# Minibinder variants against the kinase RsbW

The target is the bacterial serine/threonine-protein kinase RsbW.

Target sequence: MMSETSMNVDIVVPNQTRYLRLIGNIAEQIAKELEADAYDQDTLAYHLNLVLTEAVANAIEYAGSKRPDETVKVCLSIADKEILIRVYDHGQGFDIARVPPPDVDHLSERGRGIFFIRNLMDSVDYRKADDGNVLEMRKTLK

Starting binder sequence: MRVVLPYHPPIPGAGTIEIEASLPSFEAAKVFLEILIKIAREHPYGRGMEDLAKELRRRVEELEQ

All structures and outcomes here come from comparing computed predictions, and none has been measured.

## 1. Ile35Phe

Should we expect Ile35Phe to change binding to the target? No, predicted binding stays about the same.

In the binder's first helix, Ile35 rests against target Gln29, Ile30 and Glu33. Phenylalanine meets target Asn25, Ile26 and Gln29 instead, and the binder shifts, trading contacts elsewhere with no evident net gain. The starting design remains the parent sequence, on which the next mutant is built.

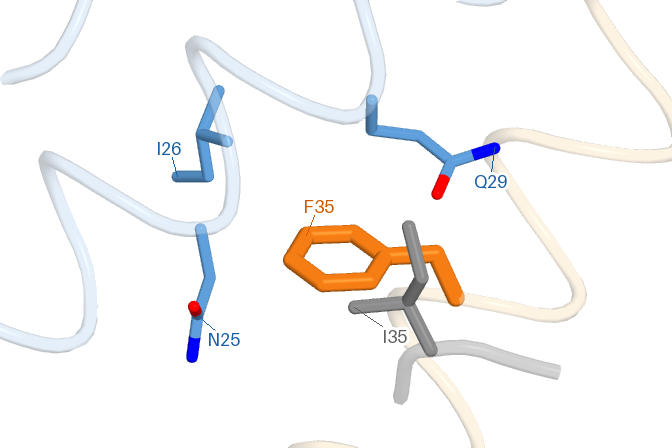
Ile35Phe near target Asn25, Ile26 and Gln29, with the old binder overlaid on the new pose, the old side chain gray, the new one orange and target residues blue. Dashes in these pictures mark polar contacts in a single prediction; the text follows the consensus of the predictions, so the two can differ.

## 2. Ser25Pro

Following Ser25Pro, how does the binder compare with the parent sequence? It is predicted to bind worse.

Ser25 lies in a binder loop and has no lasting contact with the target, yet the mutant cannot be placed reliably. The contacts do not explain this, though proline may restrict the loop's shape.

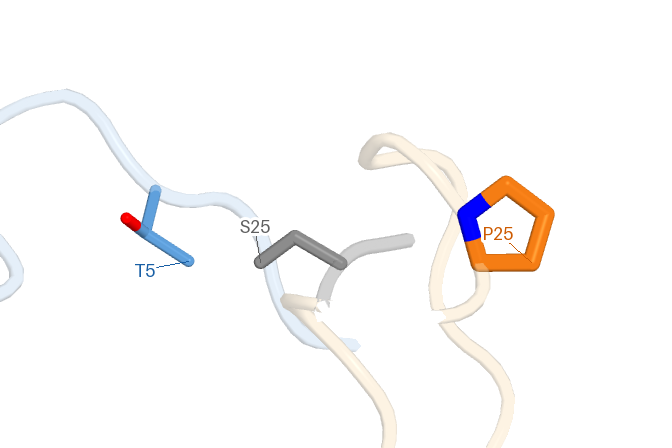
Ser25Pro, overlaid on the earlier pose, near target Thr5.

## 3. Ile19Asn

Is Ile19Asn predicted to strengthen or weaken binding? It is predicted to weaken it greatly.

Ile19, on the binder's second strand, lies against target Ile11. With asparagine, no convincing complex emerges, probably because a polar amide is a poor partner for that hydrophobic side chain.

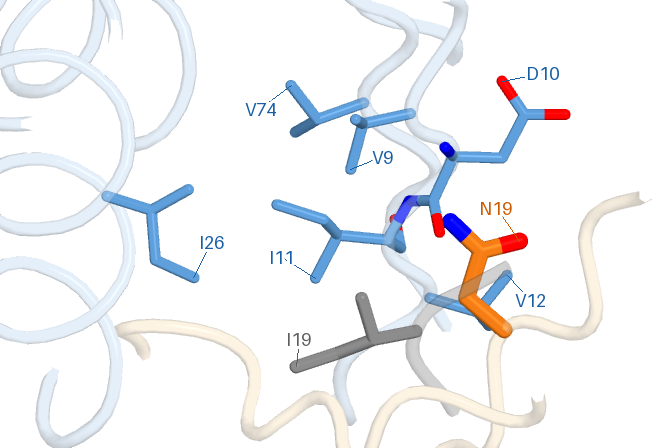
Ile19Asn, overlaid on the earlier pose, near target Val9, Ile11 and Ile26.

## 4. Glu20Val

Should we expect Glu20Val to leave binding intact, or change it? Expect a change for the better.

On the binder's second strand, Glu20 hydrogen-bonds backbone to backbone with target Asp10, bringing their negative charges close. Valine keeps the pairing and likely relieves the repulsion. Loop contacts also rearrange, with the backbones of binder Gly13 and Ala14 now bonding to target Gln16 and Tyr19, respectively. This mutant becomes the parent sequence.

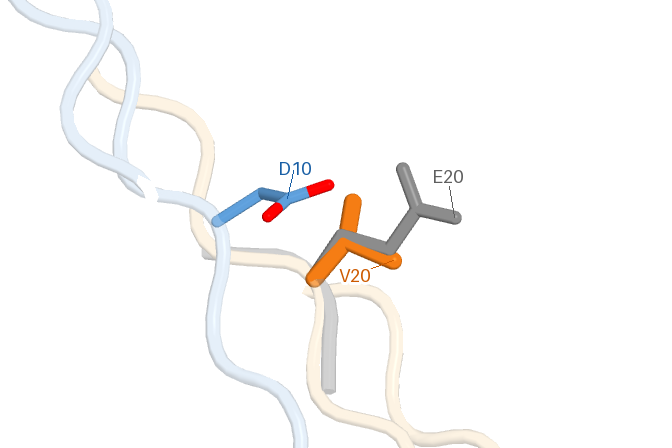
Glu20Val beside target Asp10.

## 5. Ile17Phe

With Ile17Phe, how does binding compare with that of the parent sequence? It is predicted to be weaker.

Binder Ile17, also on the second strand, touches target Val13, Tyr19 and Leu22. The ring additionally reaches target Ile11, Val12 and Pro14, but the hydrogen bonds from binder Gly13 and Ala14 disappear. The extra bulk may displace that loop.

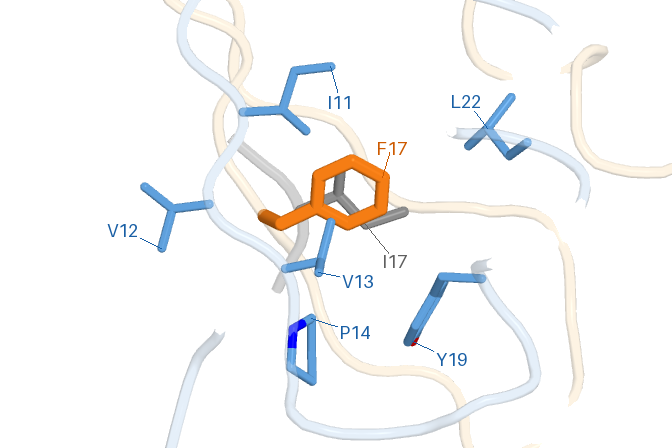
Ile17Phe among target Ile11, Val12, Val13, Pro14, Tyr19 and Leu22.

## 6. Ile17Ala and Phe32Leu

Are Ile17Ala and Phe32Leu together predicted to strengthen or weaken binding? Predicted binding falls sharply.

Binder Ile17 contacts target Val13, Tyr19 and Leu22, while Phe32 in the binder's first helix covers target Val9. The mutant has no dependable placement. Shrinking both side chains may leave gaps, but their separate effects are unknown.

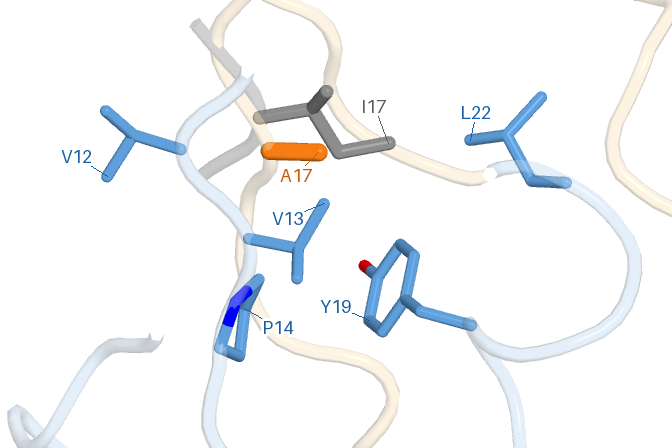
Ile17Ala near target Val13, Tyr19 and Leu22.

## 7. Leu23Tyr

Should we expect Leu23Tyr to alter binding? Yes, the prediction is much worse.

Leu23, at the end of the binder's second strand, sits against target Met7. Tyrosine leaves the binding mode uncertain, suggesting that its larger, rigid ring and polar tip fit this spot poorly.

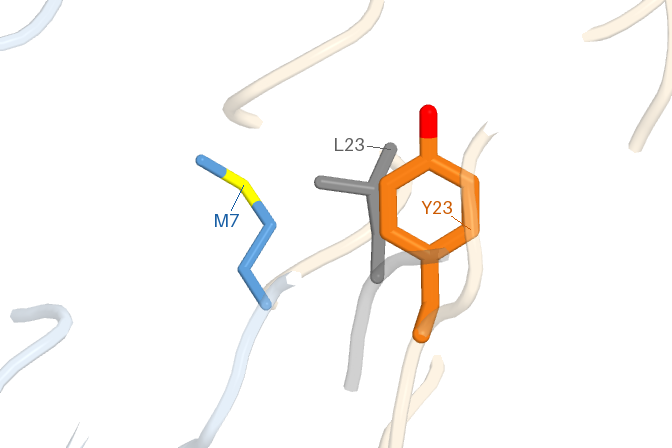
Leu23Tyr beside target Met7.

## 8. Ile17Val and Phe32Pro

Following Ile17Val and Phe32Pro, how does the mutant compare with the parent sequence? It is predicted to bind far worse.

No reliable complex is found. Valine shortens the side chain facing target Val13, Tyr19 and Leu22, while proline removes the ring from target Val9 and may disrupt the binder's first helix. Neither replacement can be blamed alone.

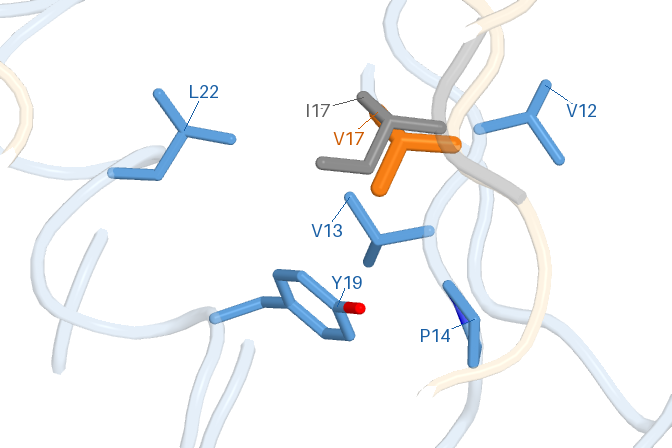
Ile17Val near target Val13, Tyr19 and Leu22.

## 9. Ile39Lys

Is Ile39Lys predicted to strengthen or weaken binding? It is predicted to weaken it severely.

From the binder's first helix, Ile39 presses against Asn25, Ile26 and Gln29 of the target's helix. The lysine mutant cannot be positioned with confidence, plausibly because burying a charge beside target Ile26 is costly.

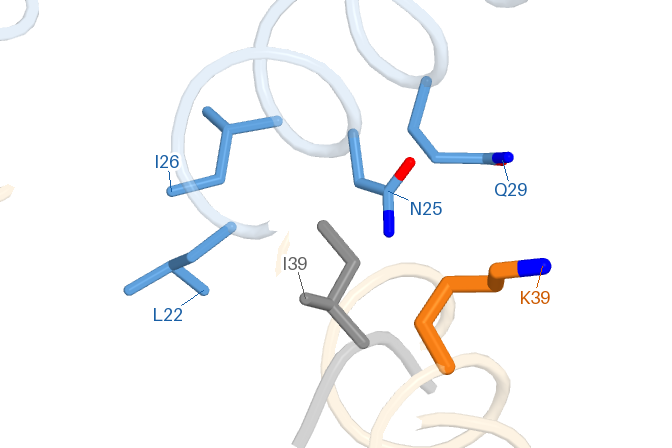
Ile39Lys, overlaid on the earlier pose, near target Leu22, Asn25, Ile26 and Gln29.

## 10. Ile39Val

Should we expect Ile39Val to leave binding intact, or change it? Expect it to stay roughly intact.

Valine keeps isoleucine's contacts with target Asn25, Ile26 and Gln29, so a smaller branched hydrophobic residue appears sufficient. The parent sequence is unchanged.

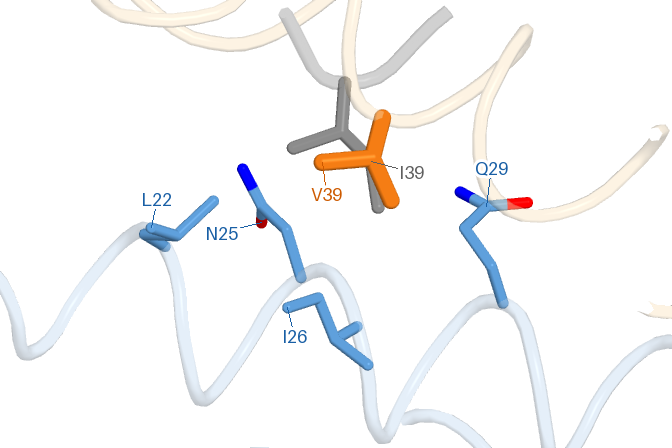
Ile39Val facing target Leu22, Asn25, Ile26 and Gln29.

## 11. Leu36Gly

After Leu36Gly, how does the binder compare with the parent sequence? Its predicted binding is far weaker.

Leu36, in the binder's first helix, meets target Ile26. With glycine there is no clear bound arrangement. Losing the hydrophobic side chain and loosening the helix could both contribute.

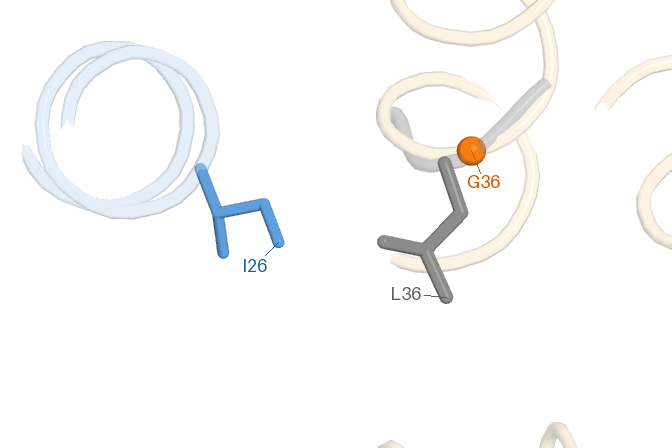
Leu36Gly opposite target Ile26.

## 12. Ile17Leu and Ile39Val

Is combining Ile17Leu with Ile39Val predicted to strengthen or weaken binding? It is predicted to strengthen it.

Binder Leu17 keeps target Val13 and Tyr19 and exchanges Leu22 for Ile11, while binder Val39 retains the old helix contacts. Binder Ala14 gains a backbone hydrogen bond to target Gln16 and contact with Arg18, and binder Phe32 reaches target Met7. Since Ile39Val alone changes little, Leu17 probably drives the gain, though the two may cooperate. Both replacements enter the parent sequence.

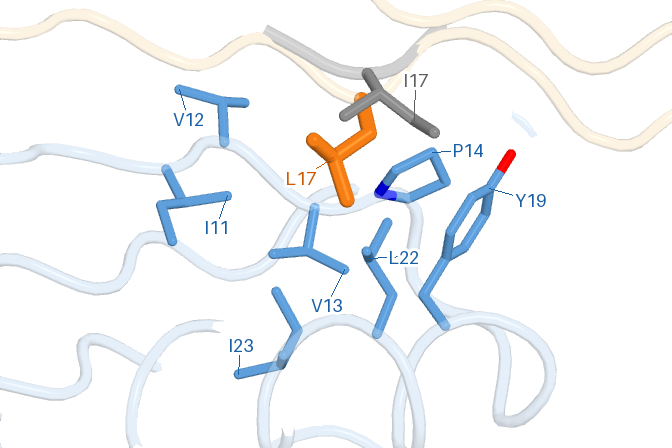
Ile17Leu among target Ile11, Val13, Tyr19 and Leu22.

## 13. Gly13Leu

Should we expect Gly13Leu to affect binding? Yes, predicted binding changes for the worse.

The backbone of Gly13, in a binder loop, hydrogen-bonds to target Gln16. Leucine loses that bond and only grazes target Arg18. Despite gains elsewhere, binder Pro9 and Ala14 also lose contacts, so the loop may need glycine's flexibility to settle against the target.

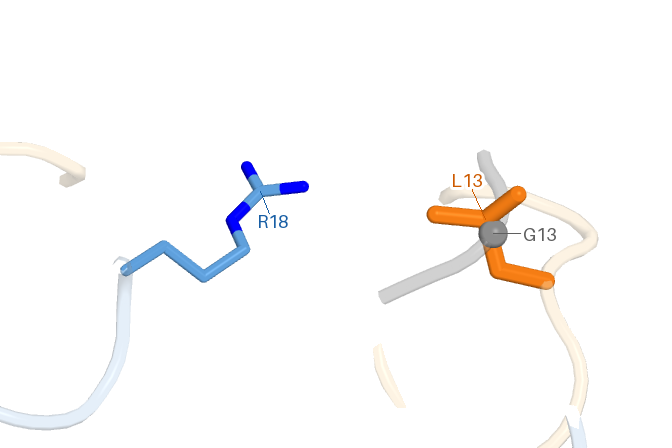
Gly13Leu near target Arg18.

## 14. Arg59Glu

Following Arg59Glu, how does the binder compare with the parent sequence? It is predicted to bind far better.

Position 59 lies in the binder's second helix, where neither residue consistently touches the target. Elsewhere, binder Leu36 gains target Ile26 and binder Val39 gains target Leu22, while other contacts lapse, including binder Leu17 with target Ile11. These shifts do not readily explain so large a gain, and the charge reversal may act through the binder's own fold. This mutant becomes the parent sequence.

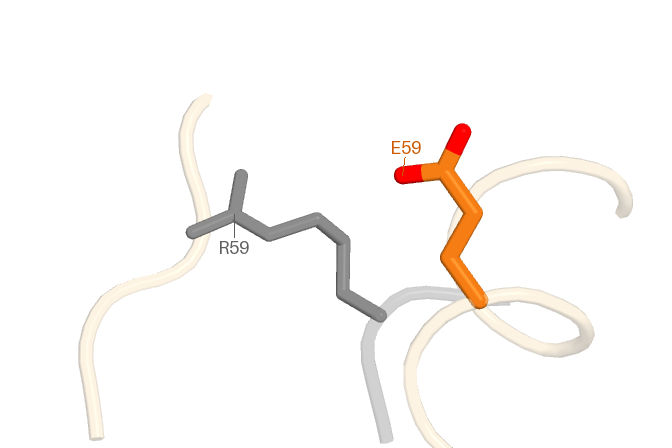
Arg59Glu, with no target residue close enough to be drawn.

## 15. Ala14Leu and Lys38Glu

Are Ala14Leu and Lys38Glu together predicted to strengthen or weaken binding? They are predicted to weaken it.

In the binder loop, Leu14 keeps alanine's contacts with target Arg18 and Tyr19 but loses the backbone bond to Gln16. In the binder's first helix, Lys38 lies along target Gln29 and hydrogen-bonds to it, whereas glutamate makes no persistent contact. Either loss could be responsible.

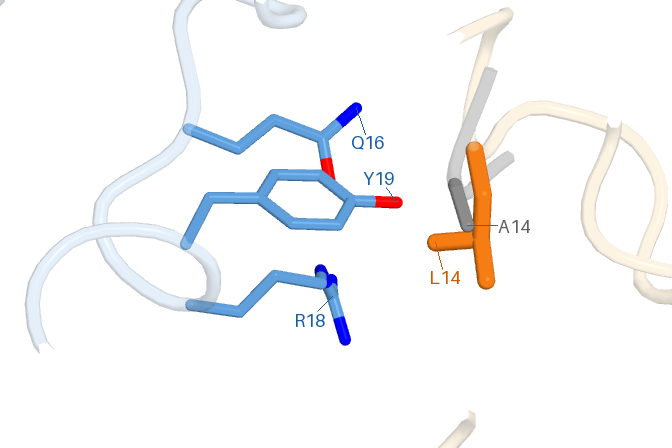
Ala14Leu near target Gln16, Arg18 and Tyr19.

## 16. Ile19Arg

Should we expect Ile19Arg to leave binding intact, or change it? Expect a large change for the worse.

A long, charged side chain replaces the isoleucine that rests on target Ile11, and the complex becomes uncertain. As with asparagine, the likely problem is a polar group in hydrophobic surroundings.

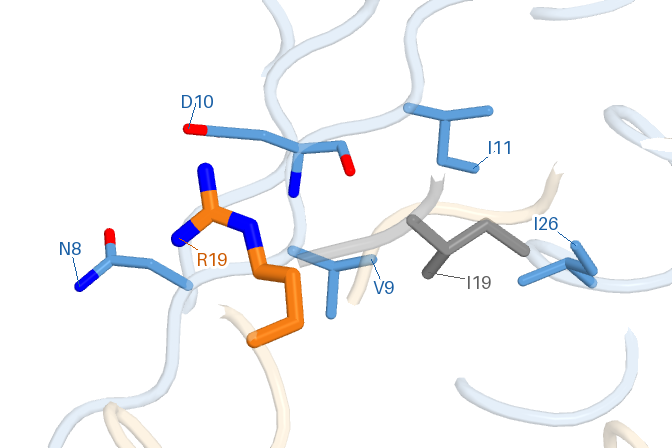
Ile19Arg, overlaid on the earlier pose, near target Val9, Ile11 and Ile26.

## 17. Val20Ser

With Val20Ser, how does the mutant compare with the parent sequence? It is predicted to bind comparably.

Serine preserves the backbone pairing with target Asp10. Binder Ala21 picks up target Val9, while binder Ala14 loses its bond to target Gln16. The tie suggests that valine's advantage over glutamate comes mainly from removing the negative charge. Val20 stays.

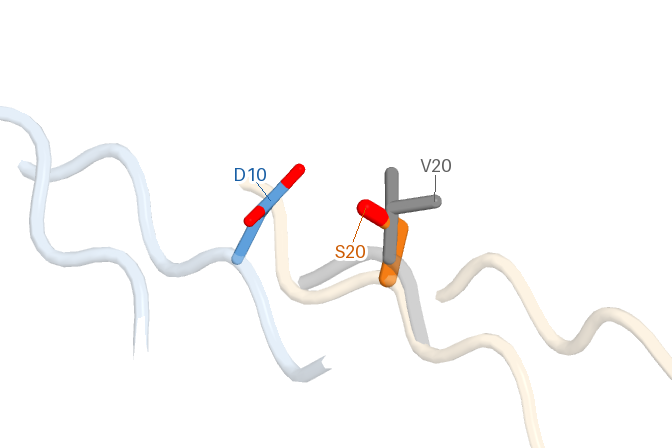
Val20Ser beside target Asp10.

## 18. Ile19His

Is Ile19His predicted to strengthen or weaken binding? It is predicted to weaken it greatly.

With histidine in place of the isoleucine touching target Ile11, no trustworthy placement emerges. Its flat, polar ring apparently suits this site as poorly as asparagine and arginine do.

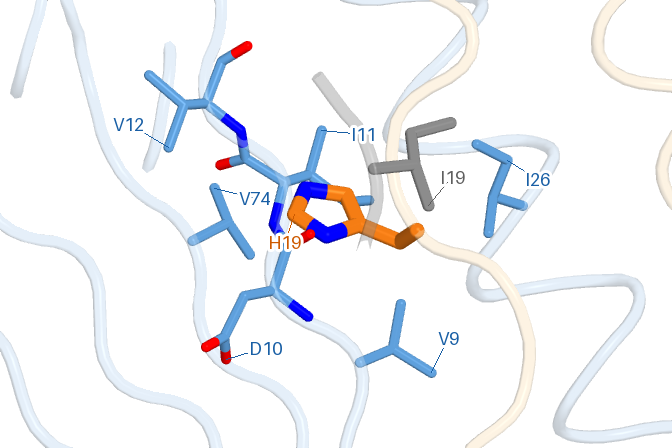
Ile19His, overlaid on the earlier pose, near target Val9, Ile11 and Ile26.

## 19. Val31Tyr

Should we expect Val31Tyr to change binding? Yes, predicted binding is weaker.

Val31, in the binder's first helix, nestles against target Glu33. Tyrosine gives up that contact and merely brushes target Met1, perhaps because the ring is too large for valine's place. Val31 stays.

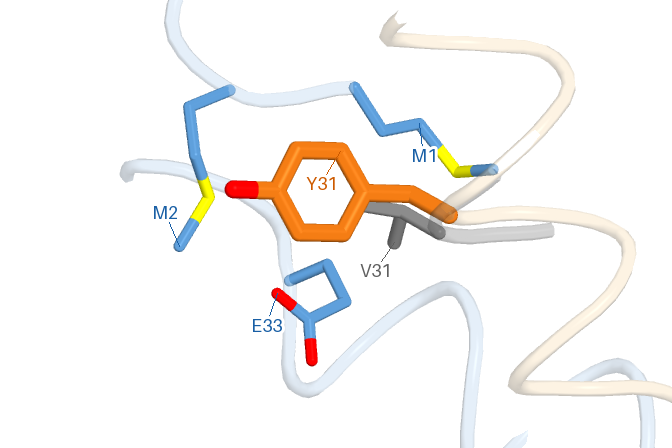
Val31Tyr with target Met1, Met2 and Glu33.

## What RsbW wants from a binder

The best design in this series is mutant 14, which carries Ile17Leu, Glu20Val, Ile39Val and Arg59Glu. It is predicted to bind far better than the start, with a confidently modelled interface.

Final binder sequence: MRVVLPYHPPIPGAGTLEIVASLPSFEAAKVFLEILIKVAREHPYGRGMEDLAKELRREVEELEQ

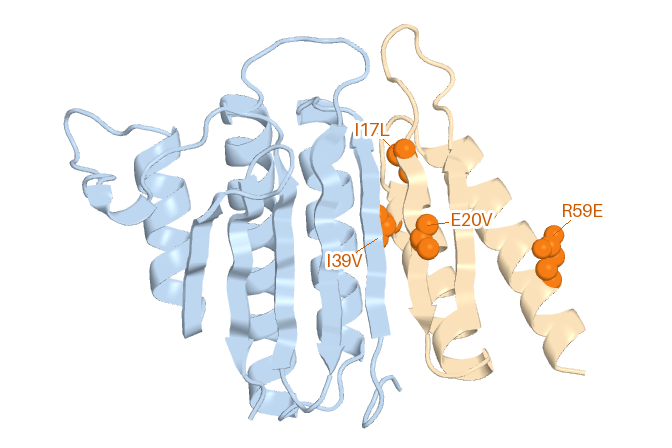
The final complex, with the target pale blue, the binder pale orange and the side chains that differ from the start as orange spheres.

The predictions favor a binder strand whose residues 18, 20 and 22 pair through their backbones with target Val12, Asp10 and Asn8. An uncharged valine or serine suits binder position 20. The alternating binder positions favor aliphatic side chains: Leu17 against target Val13 and Tyr19, Ile19 against target Ile11, and Leu23 against target Met7.

They also favor a largely hydrophobic face on the binder's first helix. Its Val31, Ile35, Leu36 and Val39 line the target helix from Leu22 to Glu33, its Phe32 covers target Val9, and its Lys38 bonds to target Gln29, although Phe32 and Lys38 are changed only in double mutants. Phenylalanine is tolerated at binder position 35, and isoleucine at 39. In the binder loop, Gly13 and Ala14 offer backbone bonds to the target's Gln16 and Tyr19 region. Away from the interface, binder Glu59 is strongly favored for reasons that remain unclear.

The predictions argue against giving the binder polar or charged residues at 19, glutamate at 20, lysine at 39, aromatic rings at 17, 23 or 31, leucine at 13, proline at 25 or glycine at 36.